Biochemist: How does a nanobody grip a surface where acidic and basic side chains sit among nonpolar ones? That is the problem on bacterial PurS, a subunit of phosphoribosylformylglycinamidine synthase, at a site spanning a helix and neighbouring strands.

The target is: MAYTAKIKVTLRQSILDVQGKAVEHALLNLGYGSVGSARIGKYIEVSINEDDALAAERICNEICLKLLSNPVMENYSFELEKA

The starting nanobody, numbered sequentially along its chain, is: EVQLVESGGGLVQPGGSLRLSCAASGFTFSSYHMSWVRQAPGKGLEWIGRINKGDVEIYNPSLKSLVTISRDNSKNTLYLQMNSLRAEDTATYYCARGKTGEYYGGDNRLADLDYWGQGTTVTVSS

The predicted pose of the binder on its target:
Amino acid sequence: MAYTAKIKVTLRQSILDVQGKAVEHALLNLGYGSVGSARIGKYIEVSINEDDALAAERICNEICLKLLSNPVMENYSFELEKA
Amino acid sequence: EVQLVESGGGLVQPGGSLRLSCAASGFTFSSYHMSWVRQAPGKGLEWIGRINKGDVEIYNPSLKSLVTISRDNSKNTLYLQMNSLRAEDTATYYCARGKTGEYYGGDNRLADLDYWGQGTTVTVSS
Repeated sequence: MAYTAKIKVTLRQSILDVQGKAVEHALLNLGYGSVGSARIGKYIEVSINEDDALAAERICNEICLKLLSNPVMENYSFELEKA
Repeated sequence: EVQLVESGGGLVQPGGSLRLSCAASGFTFSSYHMSWVRQAPGKGLEWIGRINKGDVEIYNPSLKSLVTISRDNSKNTLYLQMNSLRAEDTATYYCARGKTGEYYGGDNRLADLDYWGQGTTVTVSS
């Protein structure tokens, strides 16, 4: 059995989101004056070839901590789906 | 108002089986992961397992061979099937909802549970 991990990585709210500010400014310049703010994150899908859902979850947590996110500046979350 | 109501507890003999139910209301059941947690008399909370929105089940390894979690989204009901019960499985069993409807990474299985039922008591005794 394999799993797809659907992963979201976002900056912690206390961290200035430079990309989000750039997007906010661009949207205002395009005439969308109701836009208050924007924040930019990453969506990542990873295929995990494990029979055991707990093992797949542990691998997903490890790769998020070690590679896919910066634990100082970012939060992550994920959902496993059967592939 | 979010409500979780467990049922199906009672007295069962060692080696027996029991299925607990958790009736959910006041939220979109199919959009949330759900957990079972138990508390033996005089002990702390012990996480049993979780089932997510896509029916992926993850269990406490010490209990994995004894329990099966399932859900029926058409009935807004979460189930816990327990087999080969032992006296040490005597506990109050709680149904609990995930805080955001999405799994957050981390080792604290109880930290993202925001609504809990009142519990149903299972006693395993001859």

Structural biologist: All structures and binding outcomes here are computed, not measured. Initially, the binder's CDR2 and CDR3 meet the target helix around Glu57 and the strand around Glu79.

Biochemist: What does p.Asn52Tyr + p.Val56Tyr do in the binder's CDR2?

Structural biologist: Asn52 hydrogen-bonds to target Glu79 and the Leu80 backbone, while Val56 nestles against target Tyr3, Leu80, Glu81 and Lys82. The candidate ranks lower than the start, which remains the working design. No reliable pose emerges; the rings may crowd this patch.

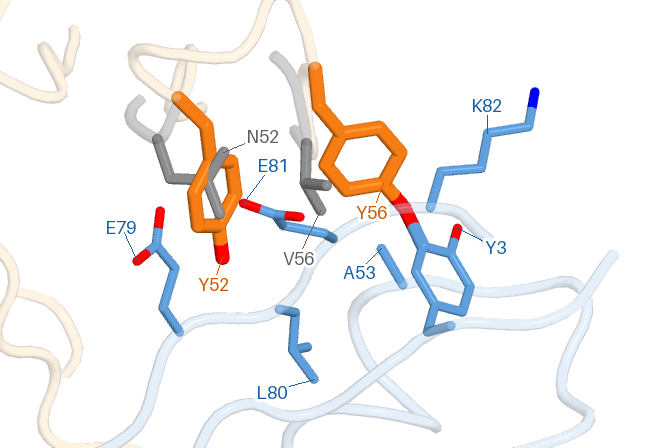
Mutations p.Asn52Tyr + p.Val56Tyr near target Tyr3, Glu79 and Leu80, with old side chains gray, new ones orange and target residues blue. These views use one predicted model apiece and draw its polar contacts as dashes; only those that persist from model to model count as bonds in the text.

Biochemist: And the CDR3 charge reversal p.Glu102Arg?

Structural biologist: Glu102 forms a salt bridge with target Lys8. Predicted binding is essentially unchanged, so the mutation is set aside. Arg102 finds no steady partner, but binder His33 gains a hydrogen bond to target Glu79, possibly compensating.

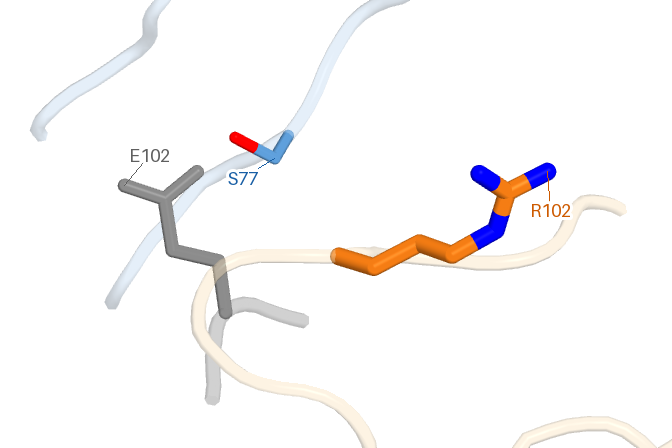
Mutation p.Glu102Arg near target Ser77, with the old binder overlaid on the new pose.

Biochemist: What about p.Asp55Tyr + p.Glu57Phe + p.Tyr103Ile?

Structural biologist: Asp55's backbone hydrogen-bonds to target Lys82, and the binder's own Glu57 grazes target Ala53. In CDR3, Tyr103 lies against target Glu57 and Phe78, hydrogen-bonding to the former and pairing backbones with the latter. The calculation disfavors this candidate. Without a dependable pose, no single mutation can be blamed.

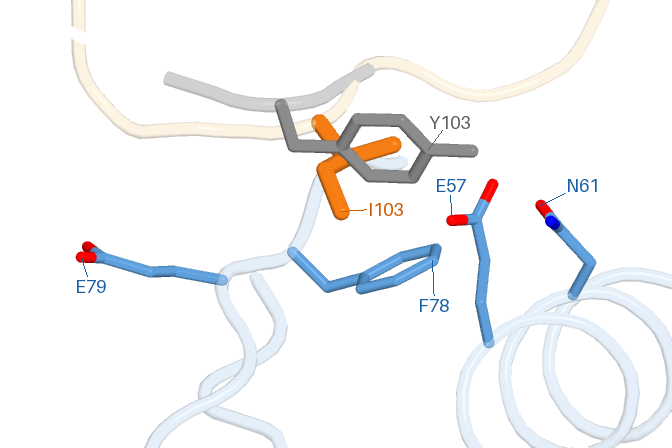
Mutation p.Tyr103Ile beside target Glu57 and Phe78.

Biochemist: And p.Asp55Gly alone?

Structural biologist: Asp55 has that backbone bond to target Lys82. The candidate ranks about level and is not kept. Gly55 makes no lasting contact, suggesting the bond is dispensable.

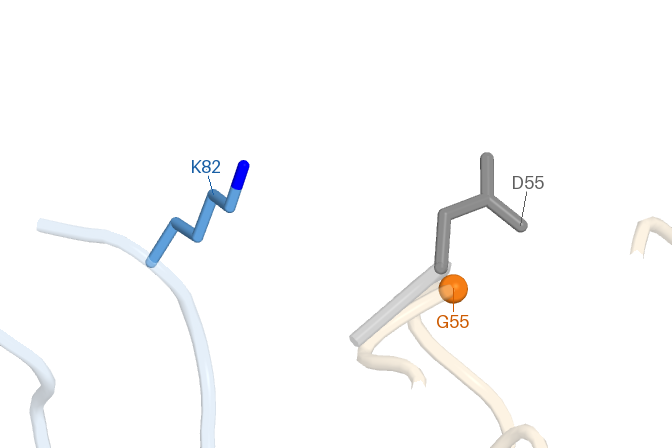
Mutation p.Asp55Gly beside target Lys82.

Biochemist: How does p.Arg50Tyr + p.Asn52Ile + p.Arg109His fare?

Structural biologist: Arg50 in CDR2 and Arg109 in CDR3 both form salt bridges with target Glu57, while Asn52 bonds to the target strand. Predicted binding is reduced. The binder's placement becomes uncertain, plausibly because polar anchors to helix and strand disappear together.

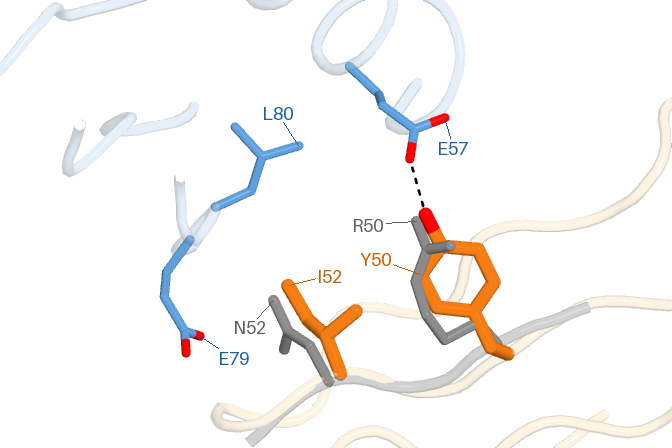
Mutations p.Arg50Tyr + p.Asn52Ile near target Glu57, Glu79 and Leu80.

Biochemist: What of p.Gly105Phe + p.Arg109Ala?

Structural biologist: Gly105 in CDR3 brushes target Asn61, Tyr76 and Phe78, and Arg109 pairs with target Glu57. This ranks lower, with no convincing pose. Either the lost charge or bulk in place of glycine could be responsible.

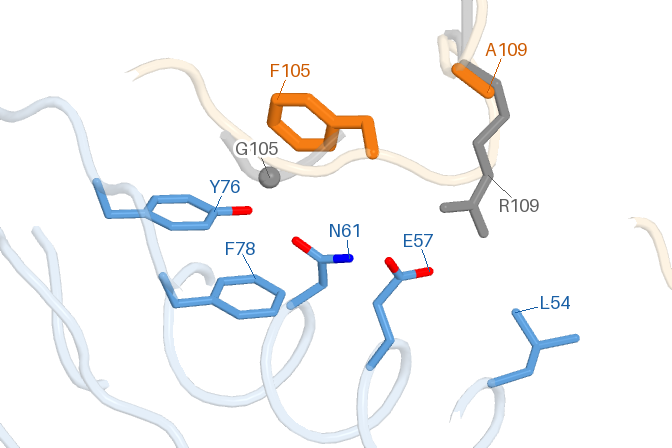
Mutations p.Gly105Phe + p.Arg109Ala overlaid on the earlier pose, near target Glu57, Asn61 and Tyr76.

Biochemist: And p.Val56Asp + p.Arg109Tyr?

Structural biologist: Val56 sits by target Tyr3 and Leu80, and Arg109 offsets target Glu57's charge. The pair is disfavored and cannot be placed confidently. Burying a carboxylate is generally costly, and tyrosine cannot form a salt bridge, so both may contribute.

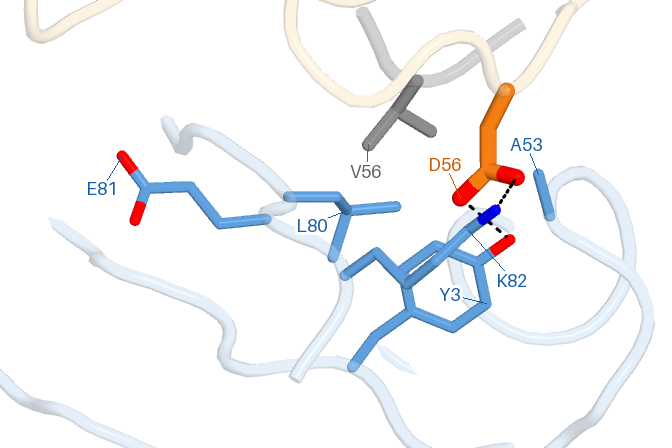
Mutation p.Val56Asp among target Tyr3, Leu80 and Glu81.

Biochemist: What happens with p.Asn52His + p.Ile58Ala + p.Tyr103Val?

Structural biologist: Ile58 in CDR2 rests on target Ala53, Leu54 and Glu57, while Asn52 and Tyr103 hydrogen-bond to the target strand. Predicted binding is reduced. The geometry is unresolved, but smaller side chains may leave gaps, and histidine may not reproduce asparagine's bonds.

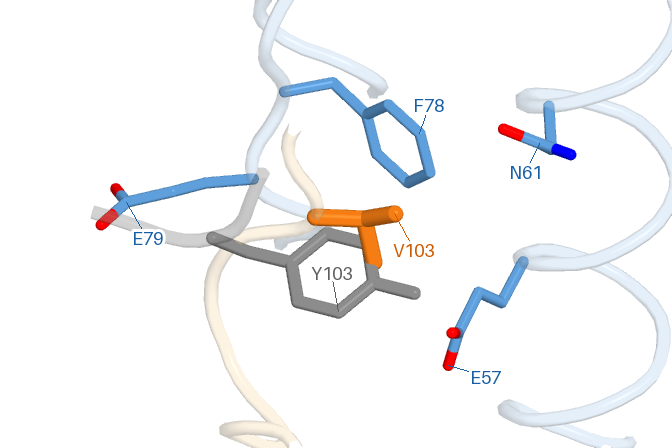
Mutation p.Tyr103Val near target Glu57 and Phe78.

Biochemist: And p.Gly54Phe + p.Val56Leu + p.Arg109Pro?

Structural biologist: Gly54 in CDR2 has no regular partner, Val56 fills the patch by target Leu80, and Arg109 bridges to target Glu57. The candidate ranks lower and lacks a trustworthy pose. Proline removes a charge and constrains the loop, a plausible cause that is not isolated here.

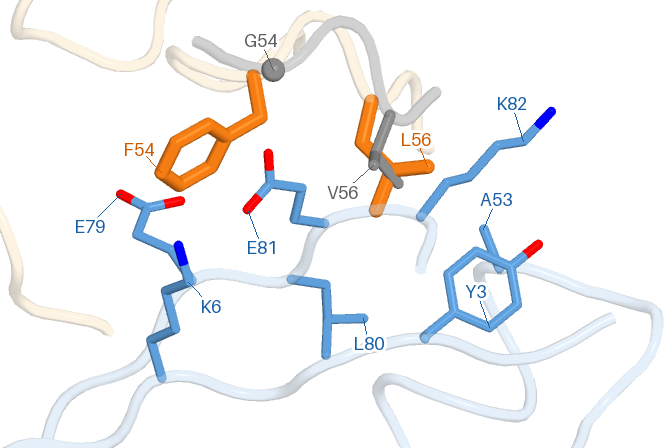
Mutations p.Gly54Phe + p.Val56Leu near target Tyr3, Lys6 and Leu80.

Biochemist: How about p.Asp55Trp + p.Tyr103Arg?

Structural biologist: Asp55 contacts target Lys82, and Tyr103 spans target Glu57 and Phe78. The calculation disfavors the combination. No clear arrangement emerges to explain why, though offering arginine near a glutamate is evidently not enough.

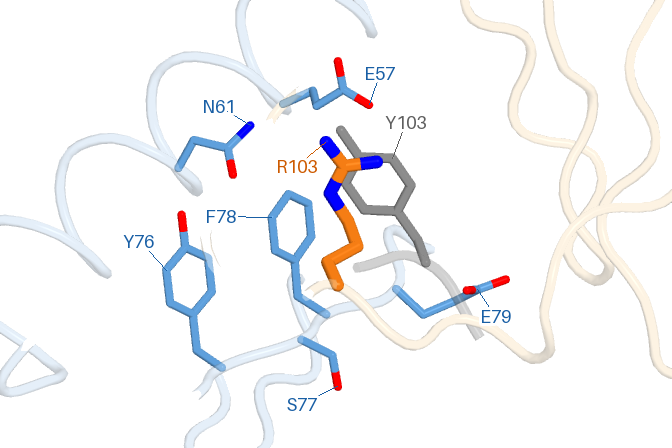
Mutation p.Tyr103Arg overlaid on the earlier pose, near target Glu57 and Phe78.

Biochemist: And p.Arg50Ala + p.Glu102Leu?

Structural biologist: These residues form salt bridges with target Glu57 and Lys8, respectively. Predicted binding is reduced, and the pose is uncertain. Since position 102 tolerates charge reversal, losing Arg50 is the likelier cause.

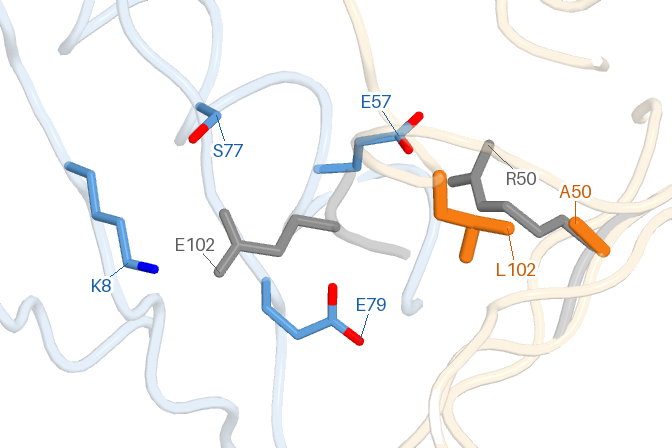
Mutations p.Arg50Ala + p.Glu102Leu overlaid on the earlier pose, near target Lys8 and Glu57.

Biochemist: What does p.Val56Ala do by itself?

Structural biologist: Val56 touches target Tyr3 and Leu80 through Lys82. Alanine ranks lower, with no reliable placement. This isolates the position, suggesting that valine's branched side chain supplies packing a methyl group cannot.

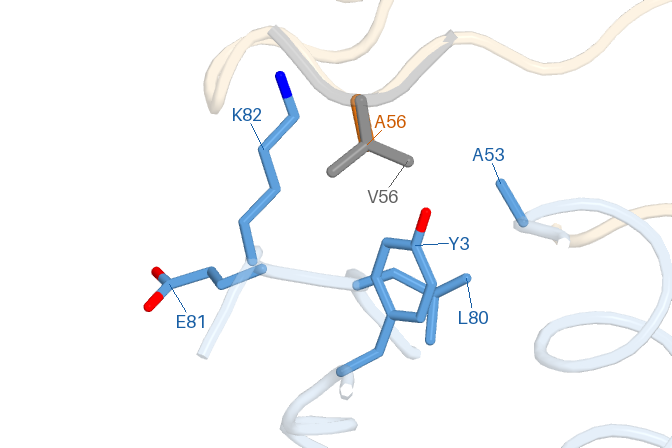
Mutation p.Val56Ala overlaid on the earlier pose, near target Tyr3 and Leu80.

Biochemist: And p.Tyr104Gln in CDR3?

Structural biologist: Tyr104 leans on target Ser77. Predicted binding is about unchanged, so the start is still the working design. Gln104 only skims target Tyr76, which suggests the ring contributes little.

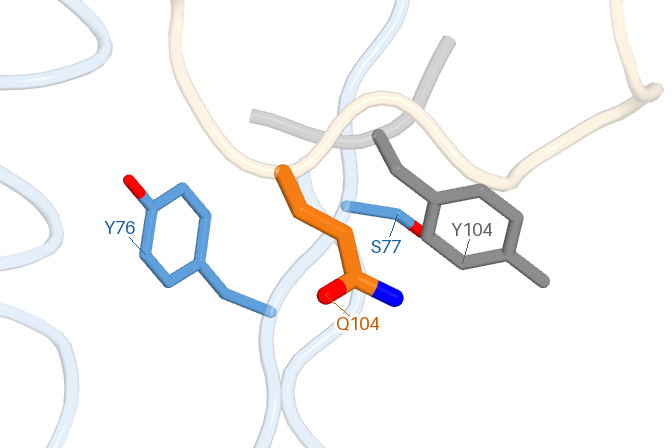
Mutation p.Tyr104Gln beside target Tyr76 and Ser77.

Biochemist: What about p.Gly54Phe alone?

Structural biologist: Gly54 has no stable target contact. This candidate ranks higher and becomes the working design. Phe54 lies against target Lys6, Glu79 and Glu81, although binder Tyr103 stops packing against target Glu57. Charged side chains have hydrocarbon stems, and covering those probably helps. The earlier setback involving Phe54 therefore seems to stem from its companion mutations.

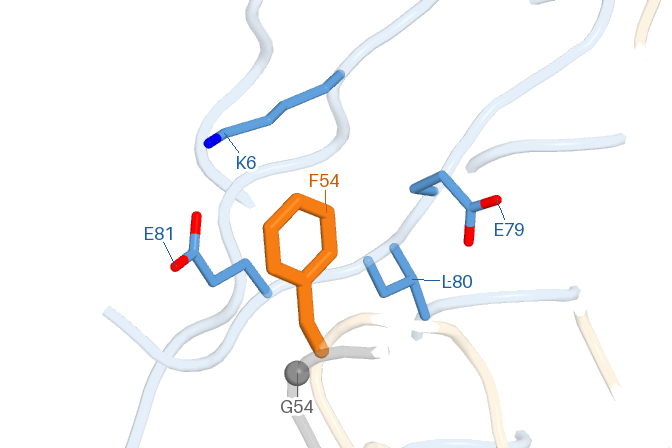
Mutation p.Gly54Phe near target Lys6, Glu79 and Glu81.

Biochemist: And p.Tyr103Phe on that background?

Structural biologist: Tyr103 now shares a backbone hydrogen bond with target Tyr76. The ranking hardly moves, so tyrosine stays. Phe103 only grazes target Asn75 and Tyr76; the hydroxyl appears unnecessary in this pose.

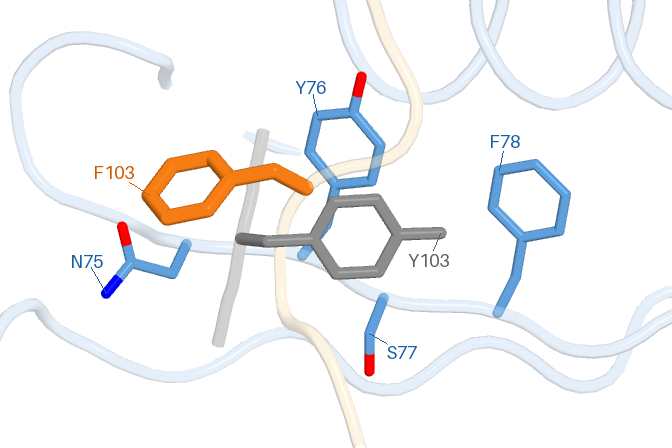
Mutation p.Tyr103Phe beside target Asn75 and Tyr76.

Biochemist: How does p.His33Arg + p.Glu102Arg fare?

Structural biologist: In the working design, His33 in CDR1 touches and hydrogen-bonds to target Glu79, while Glu102 has no steady partner. The calculation favors the pair, and both carry forward. Arg33 forms a salt bridge with target Glu79, which binder Lys53 no longer rests against, and Arg102 brushes target Tyr76 and Ser77. The new charge pair is a plausible reason, but p.His33Arg is not tested alone.

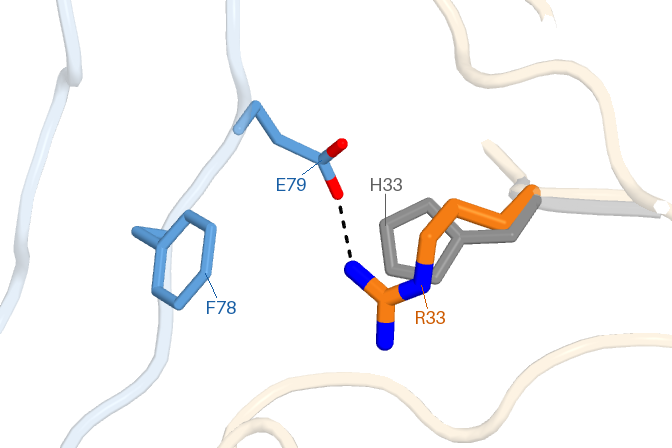
Mutation p.His33Arg near target Phe78 and Glu79.

Biochemist: And p.Arg50Lys + p.Tyr103Met + p.Gly106Gln?

Structural biologist: Arg50 pairs with target Glu57, Tyr103 has packing and a backbone bond with target Tyr76, and Gly106 in CDR3 just reaches target Asn61. Predicted binding is improved, making this the working design. Lys50 preserves the salt bridge, Met103 keeps the backbone bond while settling against target Ser77 and Phe78, and Gln106 meets target Arg58. Binder Arg102 now touches target Asn75 but sits near the like-charged target Arg12. Added packing may outweigh that repulsion, though the credit cannot be divided.

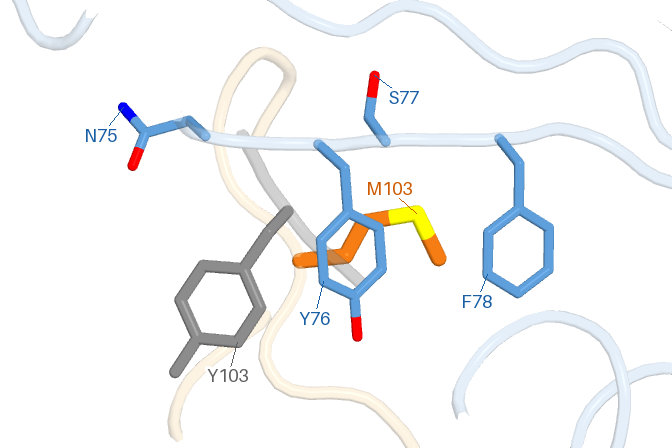
Mutation p.Tyr103Met beside target Tyr76, Ser77 and Phe78.

Biochemist: Which design is best overall?

Structural biologist: The one carrying p.His33Arg + p.Arg50Lys + p.Gly54Phe + p.Glu102Arg + p.Tyr103Met + p.Gly106Gln. It ranks far higher than the start, with moderate confidence in its predicted interface.

Its sequence is: EVQLVESGGGLVQPGGSLRLSCAASGFTFSSYRMSWVRQAPGKGLEWIGKINKFDVEIYNPSLKSLVTISRDNSKNTLYLQMNSLRAEDTATYYCARGKTGRMYGQDNRLADLDYWGQGTTVTVSS

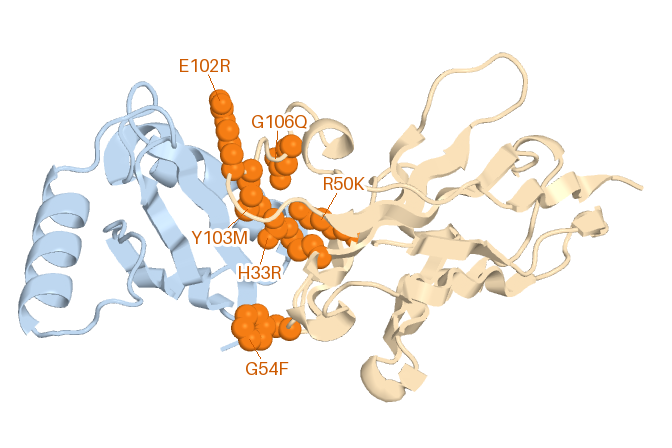
The final complex, with the target pale blue, the binder pale orange and side chains differing from the start as orange spheres.

Biochemist: So what does this target want from a binder?

Structural biologist: The predictions favor positive side chains facing its glutamates: binder Lys50 or Arg50 with Arg109 at target Glu57, and binder Arg33, alongside the hydrogen-bonding Asn52, at target Glu79. They also favor nonpolar packing along the strand, most clearly from binder Phe54 and Val56. Binder Ile58, Pro61 and Gln106 cover the helix, Met103 follows the strand, and Lys64 pairs with target Asp52, though their individual contributions are unknown. Binder positions 55, 102 and 104 each tolerate the single substitution tried. The calculation argues against shrinking Val56 and, less directly because those mutations come in groups, against replacing Asn52 or removing the positive charge at binder position 50 or 109.